The target is a bacterial DUF1330 domain-containing protein.

Target sequence: MAKAYLISIYSEIHDTEKLKAYAADALPALQAHGATPLARGSEIVSKEGNKPLRAVVMEFDSMEAAKKAYGSEEYKGALAKLEGGVERQLFLIEGL

Starting minibinder sequence: MSEEEIARALAEIVREVLRKFGHPSGAAVKKEGDRYIVYASVDDYDEEELRKIREEVVRRNPSENFVFKFFGPI

All structures and outcomes here are computational predictions, assessed at the binding interface, rather than measurements.

## Candidate 1

We swap binder Glu4 to Lys, Phe71 to Trp and Gly72 to Glu. Glu4, in the first helix, has no steady target contact. On the third strand, Phe71 rests against target Leu27 and Gln31, while the Gly72 backbone hydrogen-bonds to target Arg40.

Introducing these swaps raises predicted affinity, and this becomes the template for further edits. Lys4 makes no steady contact, Glu72 keeps the backbone bond, and Trp71 spans target Leu27 and Pro37. The larger ring plausibly helps, though its effect is not isolated.

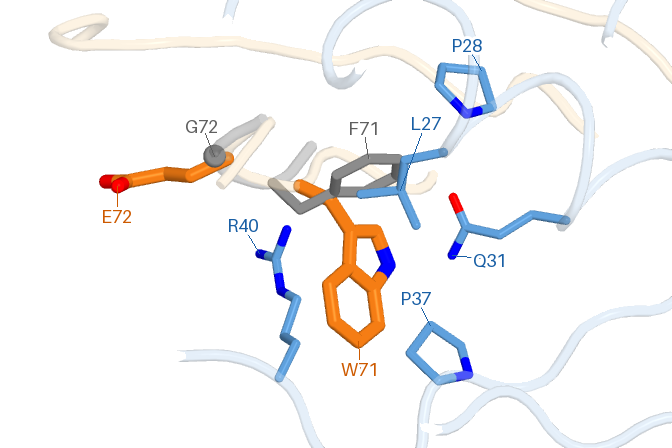
Phe71 to Trp and Gly72 to Glu, with old side chains gray, new ones orange, and target Leu27, Gln31, Pro37 and Arg40 blue. These views use one predicted model apiece and draw its polar contacts as dashes; the text counts only contacts that most of the models share.

## Candidate 2

We swap Ala27 to Leu and Trp71 to Val. Ala27, on the binder's first strand, grazes target Pro28; Trp71 covers target Leu27 and Pro37. With this pair, predicted binding suffers badly. Binder Leu27 still only grazes the proline, and Val71 loses Pro37, probably for lack of reach.

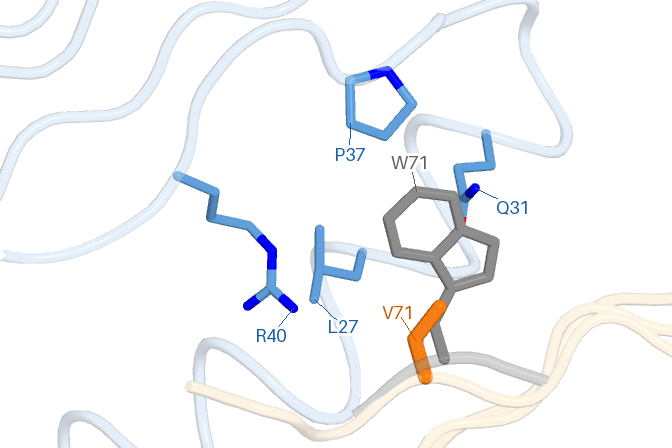
Trp71 to Val, with target Leu27, Gln31 and Pro37.

## Candidate 3

Tyr39, on the binder's second strand, lies against target Pro28, Gln31 and Ala32. If we swap Tyr39 to Glu, the design is expected to bind far less strongly. It cannot be placed confidently on the target; a charged carboxylate likely makes a poor substitute for a ring against this uncharged patch.

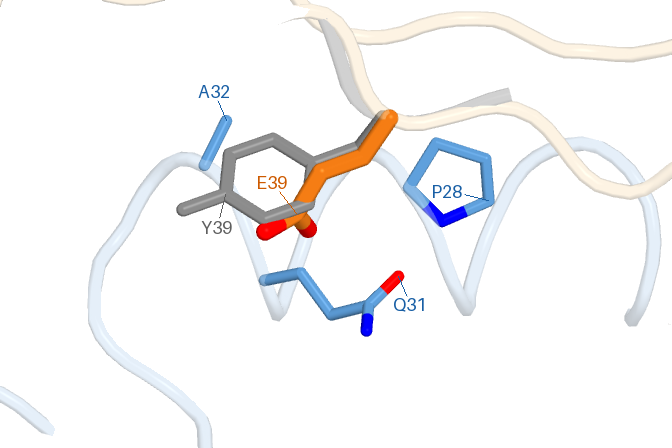
Tyr39 to Glu, overlaid on the template's pose, with target Pro28, Gln31 and Ala32.

## Candidate 4

We swap Ser41 to Thr, Glu72 to Ile and Ile74 to Gln. Second-strand Ser41 touches target Ala24 and Pro28, hydrogen-bonding to the alanine's backbone. Glu72 bonds to target Arg40, and terminal Ile74 leans on target Lys20 and Arg54.

Introducing all three sharply lowers computed affinity. Thr41 adds target Leu27, Ile72 keeps the backbone bond, and Gln74 trades its packing for a backbone bond to Arg54. That lost packing is my main suspect.

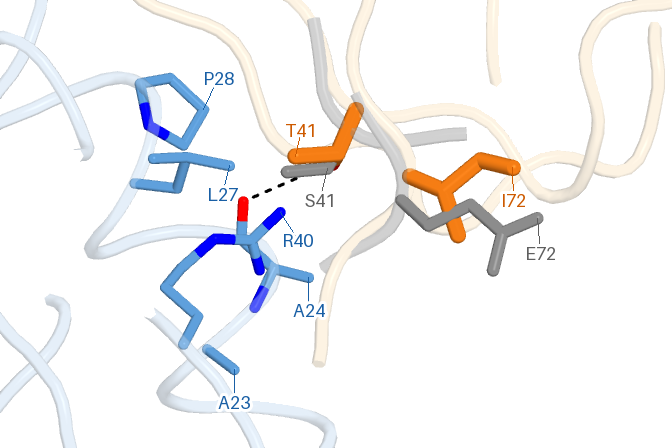
Ser41 to Thr and Glu72 to Ile, with target Ala24, Leu27, Pro28 and Arg40.

## Candidate 5

We swap Arg8 to His and Ser41 to Ile. Arg8, in the binder's first helix, forms a salt bridge with target Glu74; Ser41 bonds to target Ala24. Here modelled binding suffers greatly, and no reliable arrangement emerges. Histidine is mostly neutral and isoleucine lacks a hydroxyl, so both polar links are probably lost.

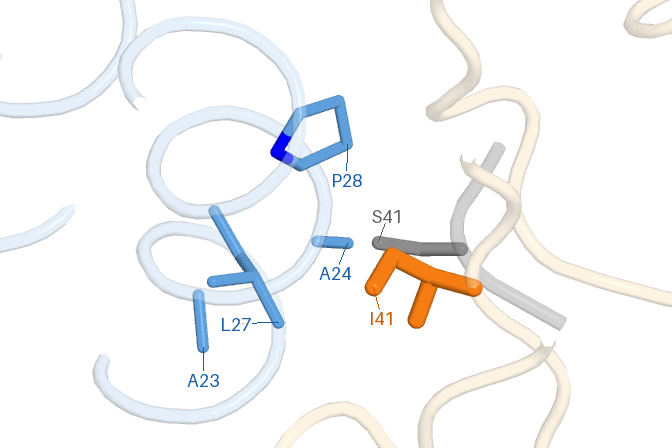
Ser41 to Ile, with target Ala23, Ala24, Leu27 and Pro28.

## Candidate 6

Binder Ile74 rests on target Lys20 and Arg54. If we swap Ile74 to Val, the design is predicted to bind much less strongly. Valine merely brushes target Ala23, Arg40 and Arg54, suggesting that even one carbon less leaves this site underfilled.

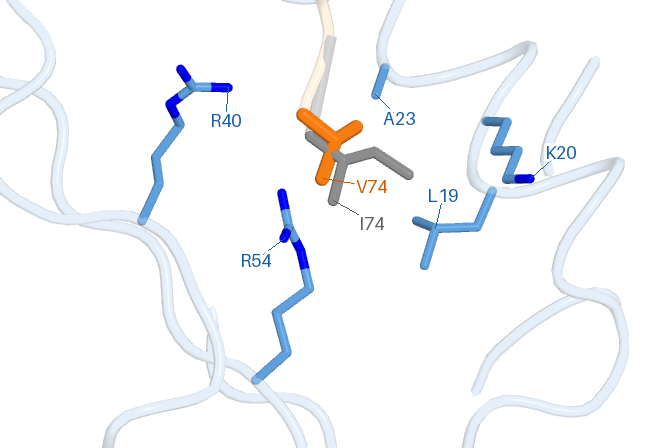
Ile74 to Val, with target Lys20, Ala23, Arg40 and Arg54.

## Candidate 7

We swap Ala27 to Trp, where the binder just reaches target Pro28. Introducing it greatly lowers predicted affinity. The binder's placement becomes uncertain, perhaps because there is no room here for so large a ring.

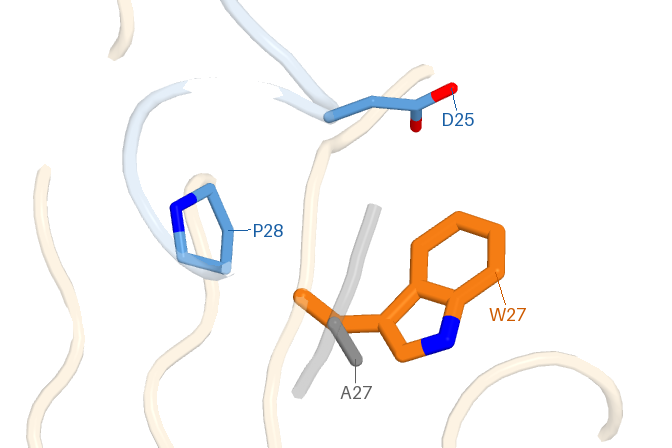
Ala27 to Trp, overlaid on the template's pose, with target Asp25 and Pro28.

## Candidate 8

We swap Ala27 to Leu, beside target Pro28, and Glu72 to Tyr, where the backbone bonds to target Arg40. For this combination, computed binding suffers heavily.

Both contacts persist, and binder Lys30 gains a hydrogen bond to the backbone of target Ala32, so the contacts don't explain the drop. Every candidate enlarging binder Ala27 has fared poorly, hinting at crowding.

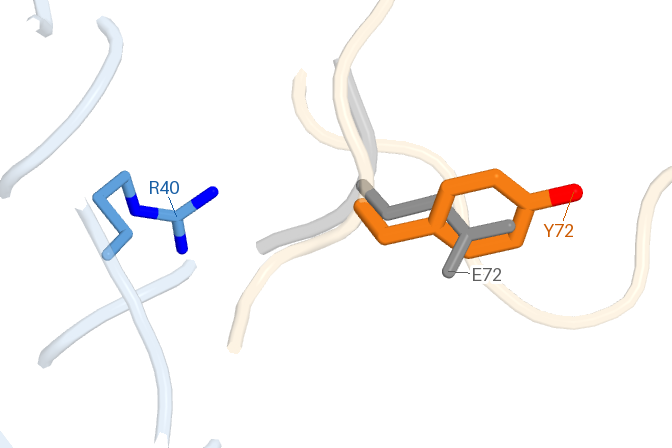
Glu72 to Tyr, with target Arg40.

## Candidate 9

We swap Ile74 to Asp, replacing the side chain against target Lys20 and Arg54. So edited, the binder is expected to hold far less tightly. Asp74 forms a salt bridge with Arg54, but apparently this cannot repay the lost nonpolar packing.

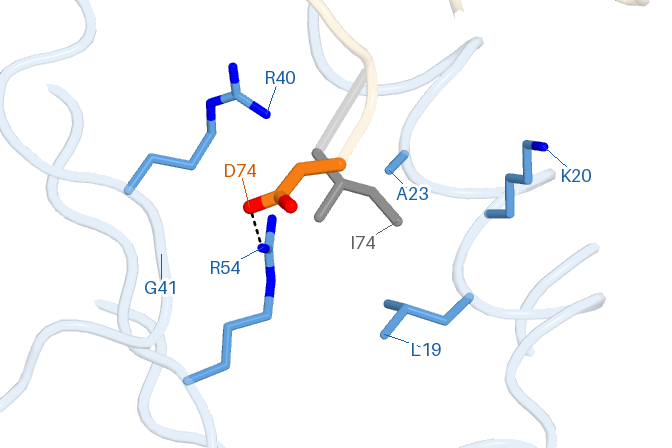
Ile74 to Asp, with target Lys20, Arg40 and Arg54.

## Candidate 10

We swap Pro73 to Ile in the binder's tail. The proline touches target Ala23 and Ala24, and its backbone bonds to target Arg40.

Introducing isoleucine raises modelled affinity, giving a new template. Ile73 keeps those contacts and takes over target Lys20 from binder Ile74. It probably covers the alanines and the lysine's hydrocarbon stem more fully.

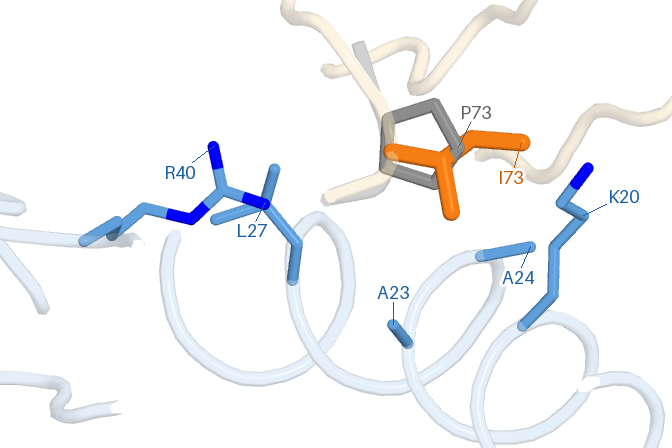
Pro73 to Ile, with target Lys20, Ala23, Ala24 and Arg40.

## Candidate 11

We swap Lys30 to Ile, where the first strand meets target Ala32. With this change, predicted binding suffers severely. Ile30 still touches Ala32, but binder Arg8, Pro24 and Trp71 lose the template's contacts with target Glu74, Lys20 and Gln31, respectively. Such scattered losses suggest the whole binder shifts.

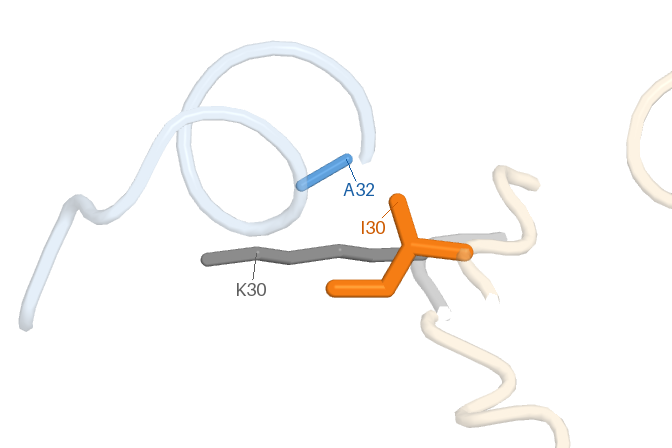
Lys30 to Ile, with target Ala32.

## Candidate 12

Ser25, on the binder's first strand, skims target Ala24 and Asp25. If we swap Ser25 to Gln, binding is predicted to be far weaker.

Gln25 skims only Asp25. Binder Ile74 regains target Lys20, but Arg8, Pro24 and Ser41 lose target Glu74, Lys20 and Pro28, respectively. The longer side chain may nudge the binder out of position.

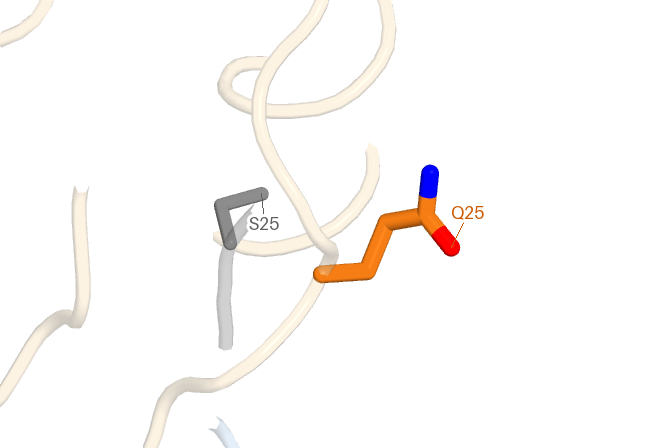
Ser25 to Gln, with the template overlaid on the new pose and no target residue near enough to draw.

## Candidate 13

We swap Ser41 to Thr and Lys69 to Glu. Ser41 sits against target Ala24 and Pro28; third-strand Lys69 has no steady target partner. Introducing both raises predicted affinity, and they join the template.

Thr41 keeps the hydrogen bond to Ala24 and adds target Leu27, while Glu69 only grazes target Gln31. Threonine plausibly helps by adding a methyl while retaining a hydroxyl, although the charge reversal may contribute. Candidate 4's loss therefore more likely reflects its other swaps.

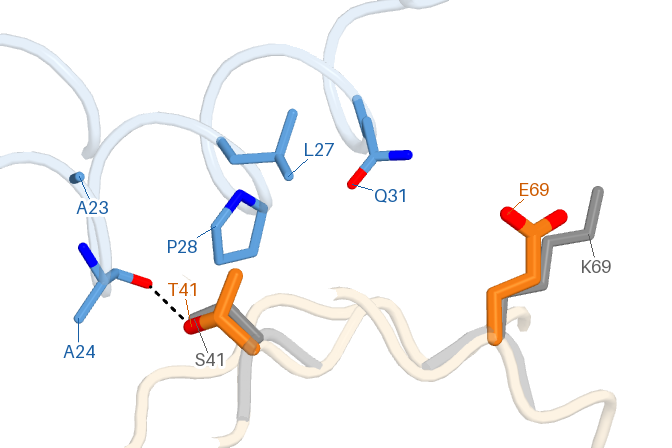
Ser41 to Thr and Lys69 to Glu, with target Ala24, Leu27, Pro28 and Gln31.

## Candidate 14

We swap Ile74 to Gln alone. The isoleucine now rests on target Leu19, its backbone bonded to target Arg40. Here computed binding suffers greatly. Gln74 lies against Arg40 but loses both earlier interactions, suggesting that a polar amide anchors the tail poorly.

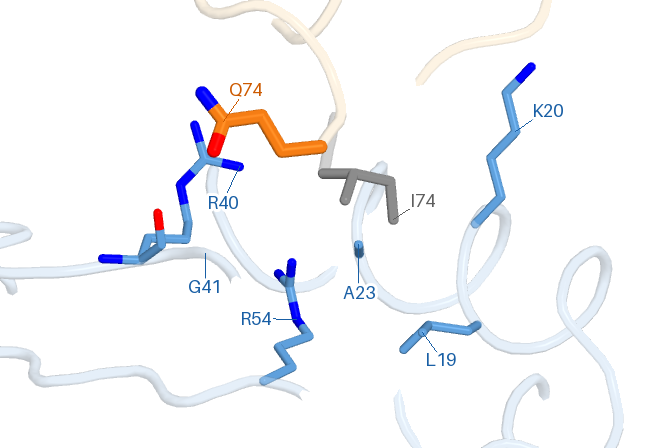
Ile74 to Gln, with target Leu19, Arg40 and Arg54.

## Candidate 15

We swap Ala28 to Phe and Tyr39 to Leu. First-strand Ala28 touches target Pro28, which Tyr39 covers along with target Gln31 and Ala32. Edited this way, the design is expected to bind much less strongly.

No dependable binding geometry results. Phenylalanine may crowd the proline, or leucine may miss the tyrosine's flat face; the two cannot be separated.

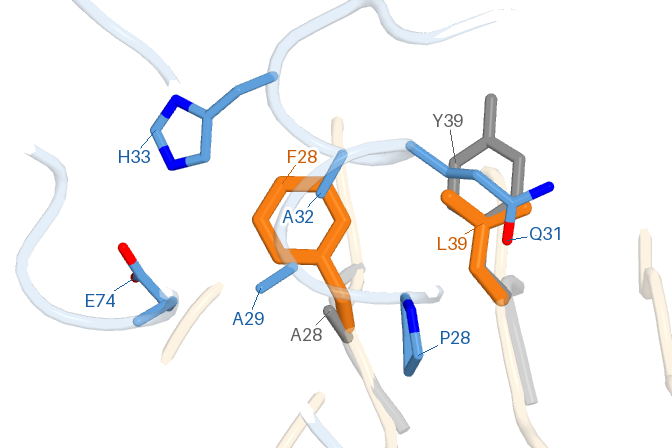
Ala28 to Phe and Tyr39 to Leu, overlaid on the template's pose, with target Pro28, Gln31 and Ala32.

## Candidate 16

We swap Ile73 to Tyr. The isoleucine covers target Lys20, Ala23 and Ala24 and bonds to target Arg40. Introducing tyrosine steeply lowers modelled affinity.

Tyr73 loses Ala24 and the backbone bond. Binder Thr41 and Asp43 also lose packing, although Ile74 gains contacts with target Arg40 and Arg54. The ring seems too bulky, displacing the tail.

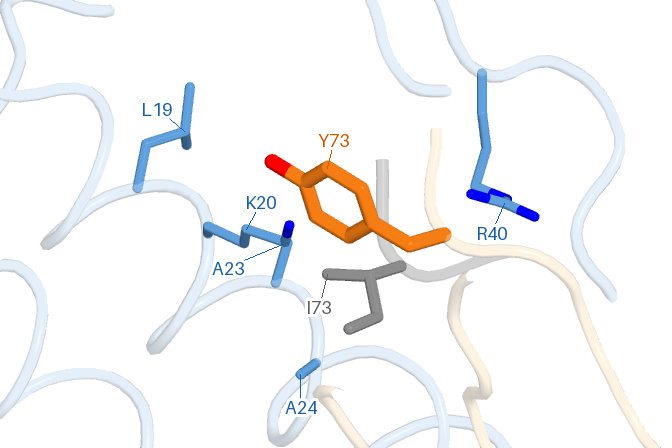
Ile73 to Tyr, with target Lys20, Ala23, Ala24 and Arg40.

## Candidate 17

We swap Ile73 to Gln, over the same lysine and alanines. In this case, predicted binding suffers badly.

Gln73 keeps the alanines and hydrogen-bonds to the backbone of target Lys20, but loses target Arg40. Binder Thr41 slips off target Leu27 and Pro28, and binder Pro24 off Lys20. The new polar bond apparently cannot replace a snug hydrophobic fit.

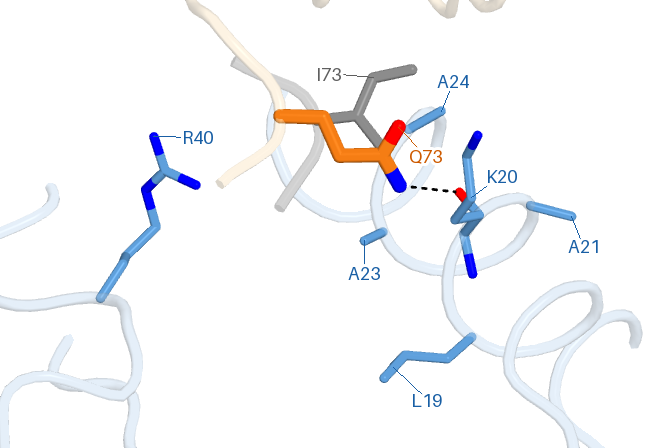
Ile73 to Gln, with target Lys20, Ala23, Ala24 and Arg40.

## Candidate 18

We swap Tyr39 to Phe, Glu69 to Val and Ile73 to Leu. Tyr39 covers target Pro28, Gln31 and Ala32, Glu69 brushes that glutamine, and Ile73 covers target Lys20, Ala23 and Ala24. With these edits, the design is predicted to bind far less strongly.

Phe39 retains its contacts, Val69 has no steady partner, and Leu73 loses Ala23. Binder Pro24 and Asp43 lose target Lys20, including the aspartate's salt bridge. Leucine's different branching may be responsible, but so may either other swap.

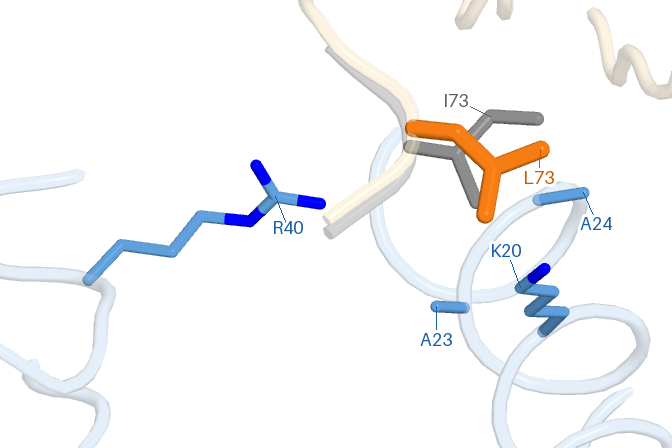
Ile73 to Leu, with target Lys20, Ala23, Ala24 and Arg40.

## The resulting design

Candidate 13 is best overall, with predicted binding far better than the start. It carries Glu4 to Lys, Ser41 to Thr, Lys69 to Glu, Phe71 to Trp, Gly72 to Glu and Pro73 to Ile.

Final sequence: MSEKEIARALAEIVREVLRKFGHPSGAAVKKEGDRYIVYATVDDYDEEELRKIREEVVRRNPSENFVFEFWEII

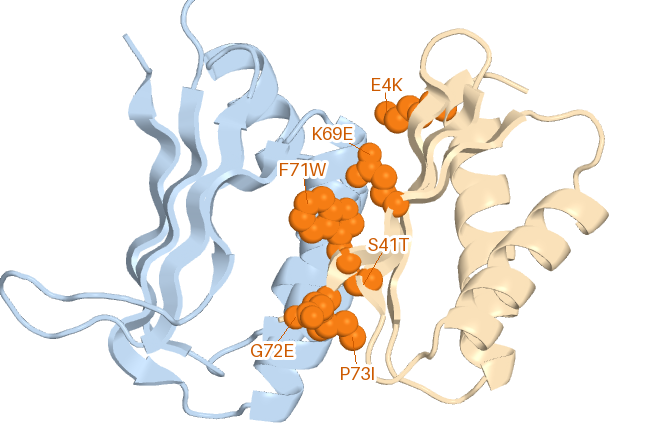
The final complex, with the target pale blue, the binder pale orange and side chains that differ from the start as orange spheres.

The predictions favor closely fitted packing along the target's helical surface from Leu19 to Ala32. On the binder, that means an aromatic ring at 39, a small hydroxyl-bearing residue at 41, a large aromatic at 71, and isoleucines at 73 and 74. The backbone of binder residues 72 to 74 should stay bonded to target Arg40, with binder Arg8 and Asp43 forming salt bridges to target Glu74 and Lys20.

They also favor keeping binder Lys30 and small residues at 25, 27 and probably 28. They argue against adding bulk at those small positions or at 73, and against trading packing at 39, 73 or 74 for polar side chains, even when a new hydrogen bond or salt bridge appears.